# A helical minibinder against an M48 family metallopeptidase

The target, an M48 family metallopeptidase from Bacillota (possibly one domain of the protein): MDKSTEKTVYSPGGCEFALIRSKRRTAAIYIRPGGRVEVRAPLGMARRDIDRFVDQKAGWIAKHAAASAAAAAQRQAFRVEPGRRFLWLGVEYPAVYRPGCPAAGFDGGRFLLPSACGARNLPAMVQLYRDMAAAFIAGRVEIYAARMGLRPRSVRVTGARTRWGSCSGKNGLCFSWRLALTPPFCVDYVVVHELCHIKEHNHSPSFWRQVEEVLPDYPSRRDELKRYGRLLARQNWEDGRADI

The starting binder, a 66-residue miniprotein: SMEEYKKLVRKKIKKVLKENPGLSKEQIKQKVHTAMFSYPDPDLALSKEEEKELFKEFVKEAEKIL

A model of the two together, with the target as the first chain:
């Protein structure tokens, strides 16, 4: 059984946090989704020391909790409807209503939505993204696999939310369709990363040297990808449905 | 260079149209846009206006192939 305990408390400086004591060596502050502040502390740490730790970090806590709460609110307010703008390959495009077709479309300058305000837009848009992402990512894999002298067994697009790409033990590559919302600069980094896993199945220094040989600027691509990860976390493409 | 970029994009467009007969005008535009993003060049910075004009040019060329 878990021996940790949780209490909602206030520091002398006025910070509200959930205090969780458990078997650990140091205290740590976590900002949970929606801006909830959690402090995990050793069982024996004096409460005044916990309060001092929290109050010393008050500015950091307030900034990150507010940012987390704002992101959650944006996610809840997210809609797929005409008049909104949506990403493709790192560029935002307007969306407009197109009557007479149940599918979403993209004409190079605008997304075309099947409903003026209905729930059909979200699944239609996801299907469009999956189709477009599959084609684009497959093309990038073809180019880099040829350059690197590698042959993936397969390339697939999935709805994964927690990772951009993966490589199976049999060299099947999978990519989230969400990757294609990021610039080609970032797409290429993930493509090369997963192709390198054909040669090296861990993240050793040897693995990173192989990535660097293909993309000497990979750290800047990885940083930009992290920025898009935070941006996309504010978009609810699941729209409150329970996953099946 | 710009000329090398255009050559690569045009080659990609021709390949895609050959492999996908019967595309709608919308689908041609979507494929042209994808081709334009398939060859990023760090030394070639296009303004939004330049990108729009190249897109129009490539679409017109693609429609003539059909």
């Amino acid at each position: 059984m878990d021996k940790s305990t949780e209490k909602t408390v206030y520091s002398p400086g006025g910070c509200e946090f959930a205090l969780i004591r458990s078997k650990r060596r140091t205290a740590a502050i976590y900002i949970r989704p929606g801006g909830r502040v959690e402090v995990r502390a050793p069982l024996g740490m004096a409460r005044r020391d916990i309060d001092r730790f929290v109050d010393q970090k008050a500015g950091w806590i307030a900034k990150h909790a507010a940012a987390s709460a704002a992101a959650a609110a944006q996610r809840q307010a997210f809609r797929v409807e005409p008049g909104r703008r949506f990403l493709w390959l790192g560029v935002e495009y307007p969306a407009v209503y197109r009557p007479g077709c149940p599918a979403a479309g993209f004409d190079g300058g605008r997304f075309l939505l099947p409903s003026a305000c209905g729930a059909r837009n979200l699944p239609a848009m996801v299907q469009l993204y999956r189709d477009m992402a599959a084609a684009f990512i497959a093309g990038r894999v073809e180019i880099y696999a040829a350059r690197m002298g590698l042959r993936p067994r397969s390339v697939r697009v999935t709805g994964a939310r927690t990772r951009w790409g993966s490589c199976s033990g049999k060299n099947g590559l999978c990519f989230s369709w969400r990757l294609a919302l990021t610039p080609p600069f970032c797409v290429d980094y993930v493509v090369v990363h997963e192709l390198c896993h054909i040669k090296e199945h861990n993240h050793s220094p040897s693995f990173w040297r192989q990535v660097e040989e293909v993309l000497p600027d990979y750290p800047s691509r990885r940083d930009e990808l992290k920025r898009y990860g935070r941006l996309l976390a504010r978009q609810n493409w699941e729209d409150g449905r329970a996953d099946i | 260079s710009m000329e090398e970029y255009k050559k690569l994009v045009r080659k990609k467009i021709k390949k895609v149209l050959k492999e996908n007969p019967g595309l709608s005008k919308e689908q041609i535009k979507q494929k042209v846009h994808t081709a334009m993003f398939s060859y990023p060049d760090p030394d070639l910075a296009l303004s939004k206006e330049e990108e729009k004009e190249l897109f129009k040019e490539f679409v017109k060329e693609a429609e003539k192939i059909l």

The site spans two kinds of surface on the target. Strands and loops supply W88, L89, Y93, R98 and the stretch from G105 to G108, with L112 nearby. Helices supply the nonpolar M132, A135 and F136, followed by R140, E142, I143 and R147. The binder lays its second helix across this site, with the following loop and the third helix at the margins.

Every structure and binding effect described here is predicted by computation, not measured. Each mutant is made from, and compared with, the best design up to that point, called the template.

## The two ends of helix 2

The first mutant carries E26K. The binder's E26 forms a salt bridge with the target's R98 and rests against D107 and L112. The edit is predicted to be very harmful, and the model cannot place the binder reliably. Charge reversal probably turns the attraction to R98 into repulsion.

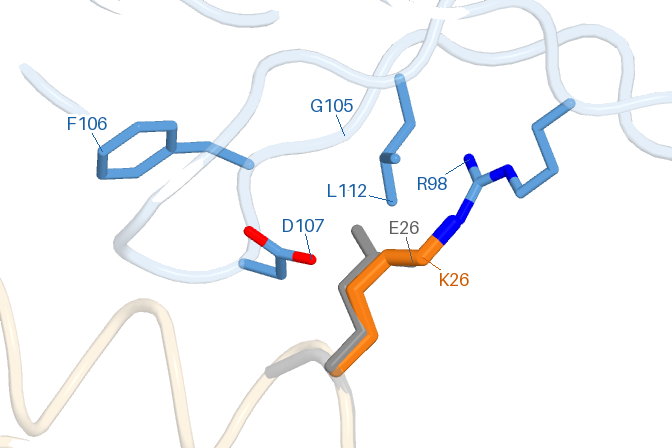
E26K beside target R98, D107 and L112, with the old side chain in gray, the new one in orange and target residues in blue. Here and below, any dashes link polar atoms that lie close in one sampled model; some don't hold up in repeat predictions, and the text doesn't count them.

F37W enlarges a binder ring that lies against the target's L89 and P184. This too is predicted to be highly harmful, leaving no dependable complex. The indole of tryptophan may be too broad for the space that a phenyl ring occupies.

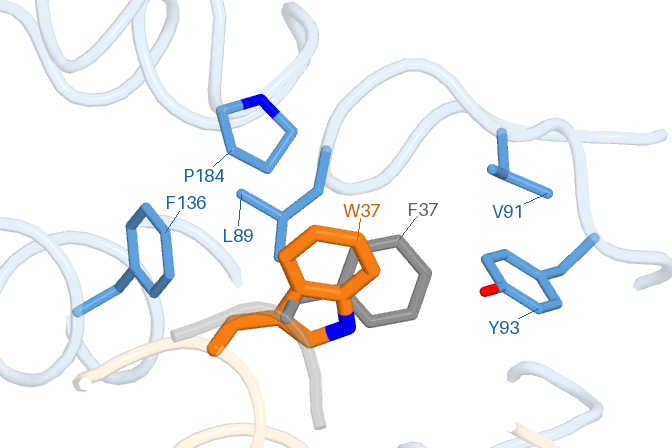
F37W with target L89, F136 and P184.

The next mutant combines F37L, at the same L89 and P184 contact, with F55H, in helix 3, where the binder's phenylalanine covers target G108. The pair is predicted to do great harm, and the binding mode becomes uncertain. Leucine gives up a flat aromatic face and histidine adds polarity, so either could be responsible.

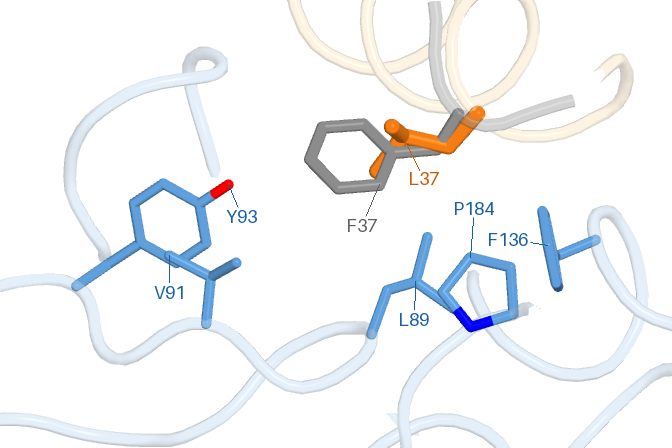
F37L with target L89, Y93 and F136.

E26Q replaces the binder's salt-bridge partner for target R98 with an amide of nearly the same shape. The prediction is again very harmful, with no trustworthy placement. Since a neutral residue fares badly as well as a positive one, the negative charge itself appears to matter.

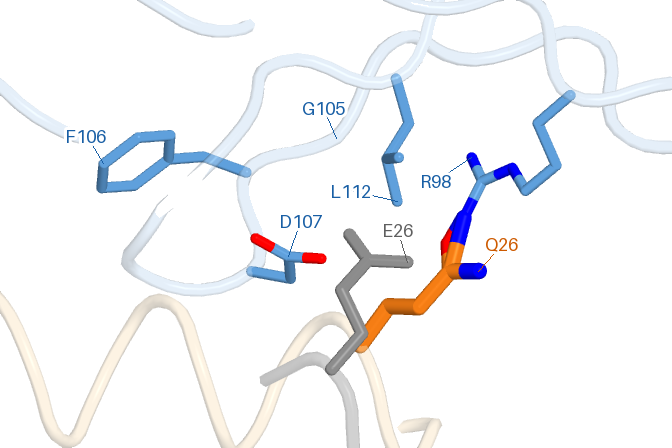
E26Q near target R98, D107 and L112.

## The central patch and its borders

T34V and Y39H come together. The binder's T34 touches target F136, while Y39, in the loop, only grazes R140 and I143. This mutant is predicted to be very helpful and becomes the template.

V34 meets M132 and A135 as well as F136, whereas H39 remains peripheral. The binder's H33 trades its hydrogen bond with Y93 for one with W88, and F37 gains F136; E26 loses touch with D107, and Q30 with F106. Replacing threonine's hydroxyl with a methyl group plausibly suits this nonpolar patch, though neither edit is tested alone.

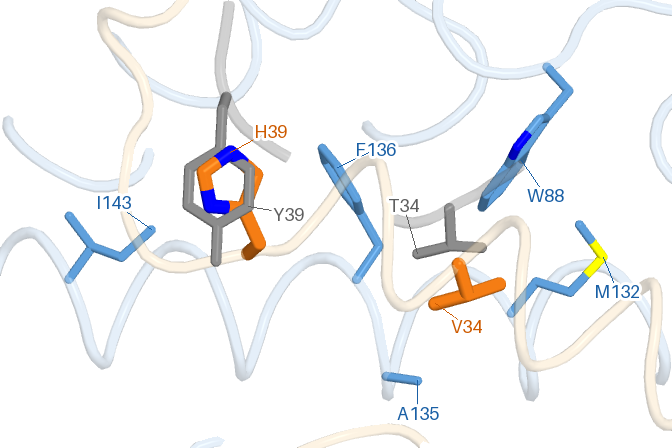
T34V and Y39H with target M132, A135, F136 and I143.

F37I and F55K replace the binder rings that now lie against target L89 and F136, and against G108, respectively. Together they are predicted to be severely harmful, and no clear pose emerges. Branched isoleucine may fill the ring's space poorly, and lysine brings charge to a nonpolar contact; their effects cannot be separated.

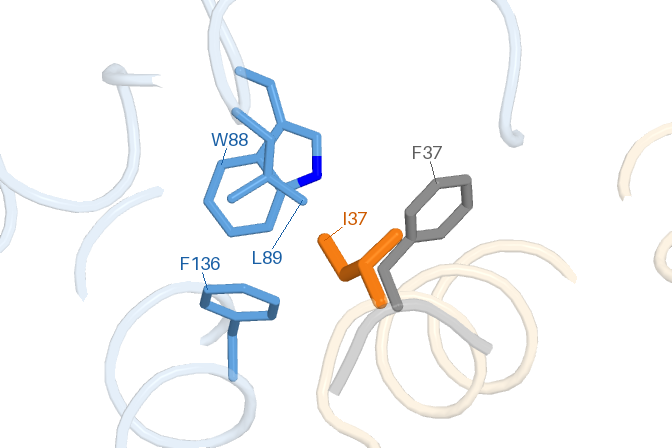
F37I with target W88, L89 and F136.

Another mutant pairs K29Q with F55H. The binder's K29 leans on target D107, and F55 on the adjacent G108. The combination is predicted to be strongly harmful. Q29 still reaches D107, but H55 only skims G108 and the binder shifts, parting its H33 from W88 and its P42 from R147. Losing a positive charge near D107, or a flat cover for the exposed glycine backbone, could loosen this edge.

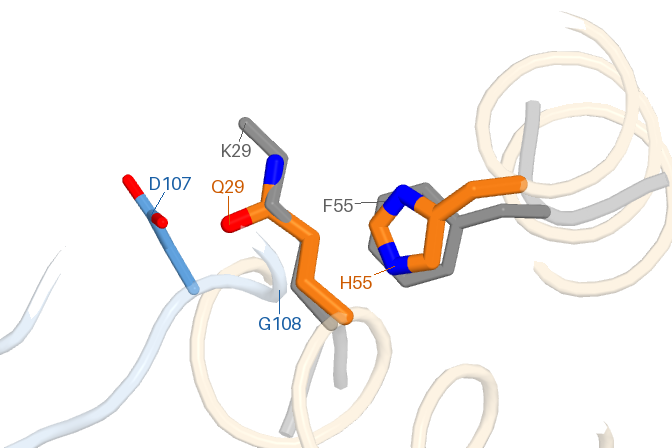
K29Q and F55H with target D107 and G108.

Q30M alters a binder glutamine that touches target M132. Although methionine seems a natural partner there, the edit is predicted to be very harmful. M30 keeps the contact, but the binder's V34 loses its own with M132. The new side chain may compete with valine, though the contacts hardly explain so large an effect.

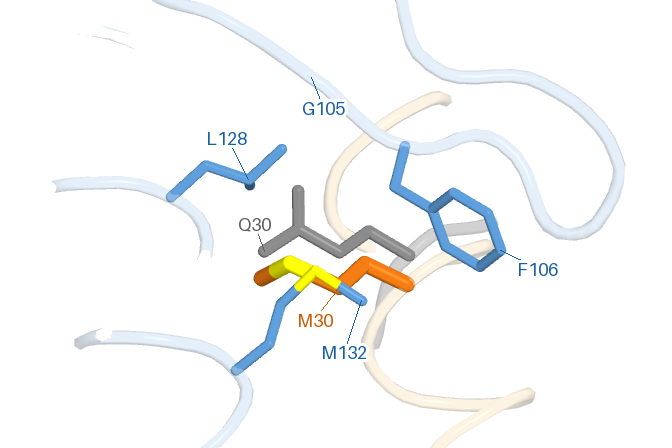
Q30M among target F106, L128 and M132.

S38A removes the hydroxyl from a binder serine lying against target F136. It is predicted to be helpful and joins the template. A38 stays against F136, while the binder's K12 gains a salt bridge with E142, H33 reaches G108, and the F37 backbone hydrogen-bonds to R140. A small nonpolar side chain probably suits the neighboring ring, and alanine also favors a helix.

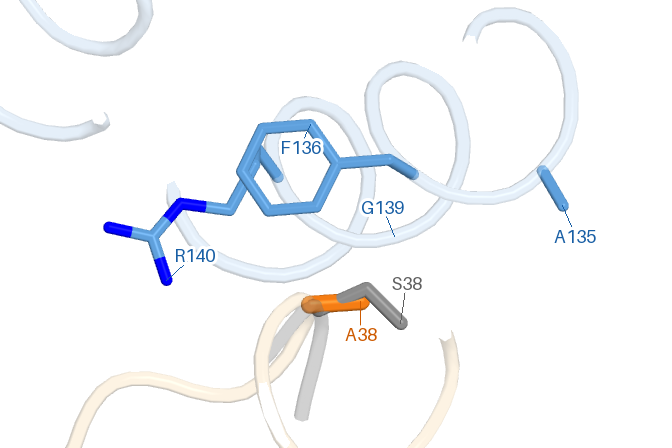
S38A with target A135, F136, G139 and R140.

## Helix 3, the loop and the helix 2 face

K48L changes a lysine in the binder's third helix that has no lasting contact with the target. The edit is predicted to be highly harmful, and the complex is no longer well defined. Interface contacts offer no explanation; an effect on the binder's own fold is possible.

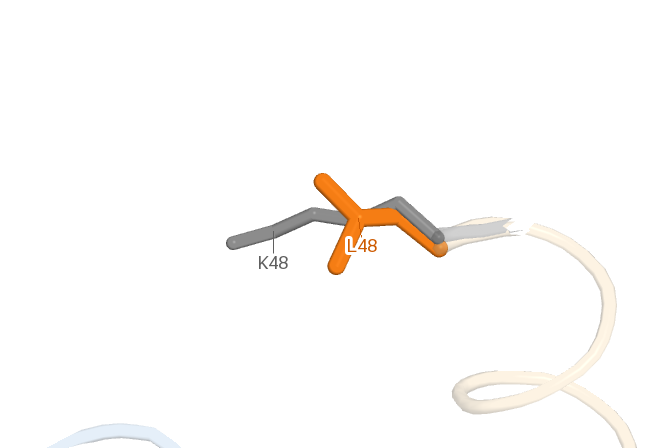
K48L, with no target residue near enough to be drawn.

V34F and F55Y both add bulk. The binder's V34 nestles against target M132, A135 and F136, and F55 against G108. Their joint effect is predicted to be very harmful, without a reliable pose. A phenyl ring may not fit where valine lies close to the target helix, although the tyrosine hydroxyl could also contribute.

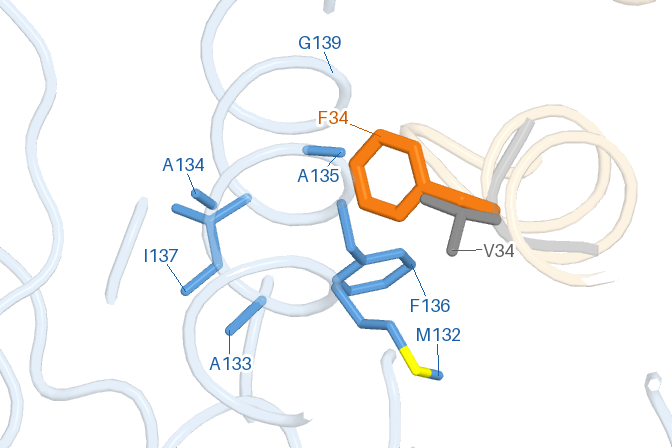
V34F with target M132, A135 and F136.

In H39N, the binder loses a loop histidine that only brushes target I143. The predicted harm is large, and the binder's position becomes uncertain. So light a contact does not account for this. A ring, whether tyrosine or histidine, may help shape the loop.

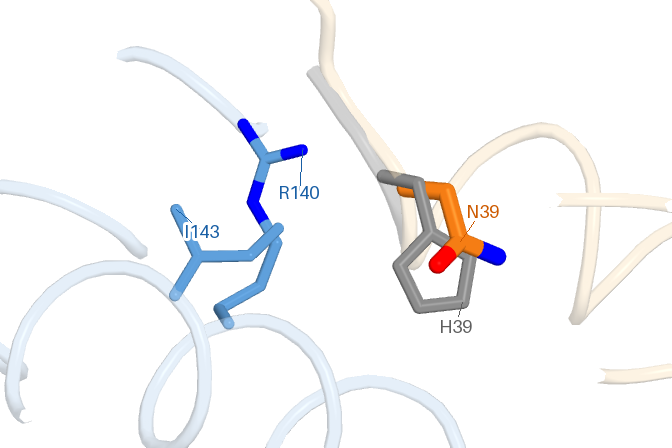
H39N near target R140 and I143.

## The surroundings of R98 and R140

E26D is made with E51Q. The binder's E26 pairs with target R98 and touches L112, while E51 has no persistent partner on the target. The mutant is predicted to be helpful, and both edits enter the template.

D26 keeps the salt bridge and the L112 contact, despite lying near the like-charged D107; Q51 remains uninvolved. The binder's Q30 gains a hydrogen bond to the F106 backbone. Backbone bonding to R140 passes from F37 to A38 and P40, although P40 no longer nestles against that arginine and H33 leaves G108. The shorter acid may seat the helix more favorably while preserving the charge, but E51Q may share the credit.

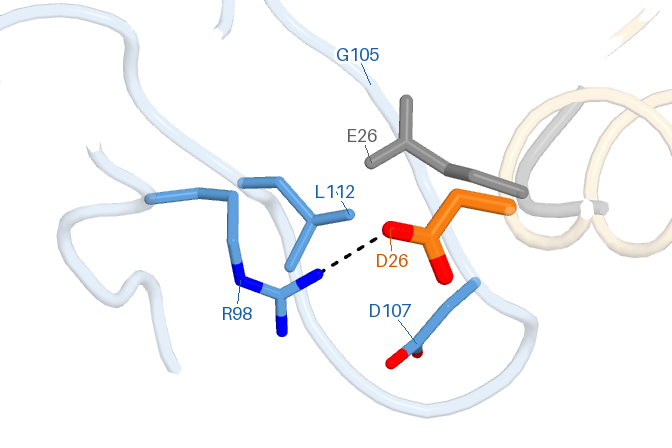
E26D with target R98, D107 and L112.

A38E is combined with F55W. The binder's A38 touches target F136 and bonds to R140 through its backbone, while F55 covers G108. This pair is predicted to be severely harmful, yielding no credible placement. Glutamate might seem to complement R140, but it would put a long, charged group beside F136. The larger ring at 55 may also crowd the target's loop.

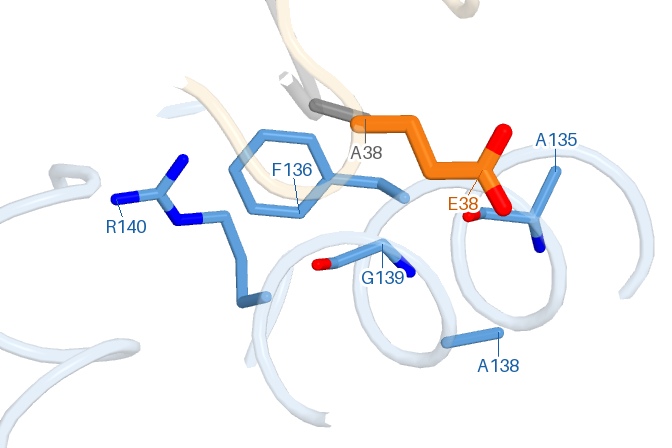
A38E with target F136, G139 and R140.

K29N and A38Q change the binder residues facing target D107 and the F136 and R140 region, respectively. The result is predicted to be very harmful. N29 still touches D107. Q38 keeps the backbone bond to R140, hydrogen-bonds to the A135 backbone and meets G139, but leaves F136. The binder's P40 gains I143 and F55 gains D107, yet the K12 bridge to E142 disappears and D26 moves off L112. A long residue at 38 may displace the helix, though the lost charge at 29 could matter too.

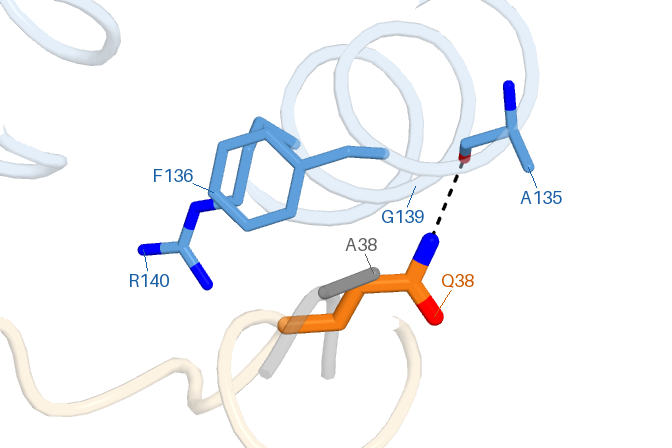
A38Q with target A135, F136, G139 and R140.

## What the target asks of a binder

The best design overall carries E26D, T34V, S38A, Y39H and E51Q: SMEEYKKLVRKKIKKVLKENPGLSKDQIKQKVHVAMFAHPDPDLALSKEEQKELFKEFVKEAEKIL

Its interface is modelled with confidence, and it is predicted to bind far better than the starting design.

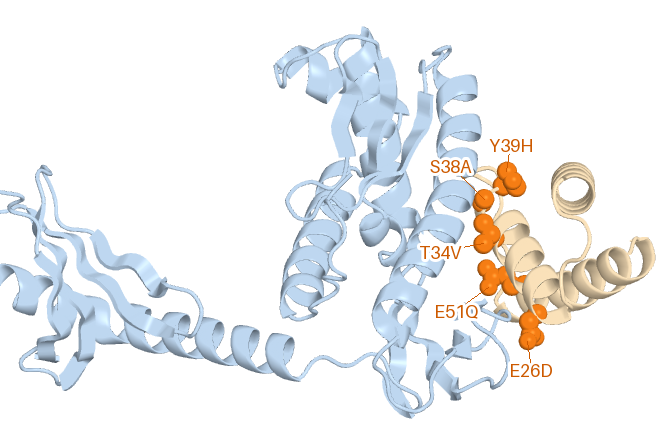
The final complex, with the target in pale blue, the binder in pale orange and the side chains that differ from the start as orange spheres.

The predictions favor an acid at binder position 26, facing target R98, and a compact nonpolar center: valine at 34 against M132, A135 and F136, phenylalanine at 37 against L89 and F136, and alanine at 38 beside F136. Around this center, the binder's Q30 and H33 hydrogen-bond to the F106 backbone and W88. Its loop meets R140 through the P40 backbone and I143, Y144 and R147 through P42, while D41 and D43 pair with R147 and K12 pairs with E142.

The predictions disfavor a neutral or positive residue at 26, methionine at 30, tryptophan at 37, asparagine at 39 and leucine at 48. They also argue for keeping K29 and F55, and against aliphatic residues at 37 or bulk at 34 and 38, although that evidence comes only from paired edits.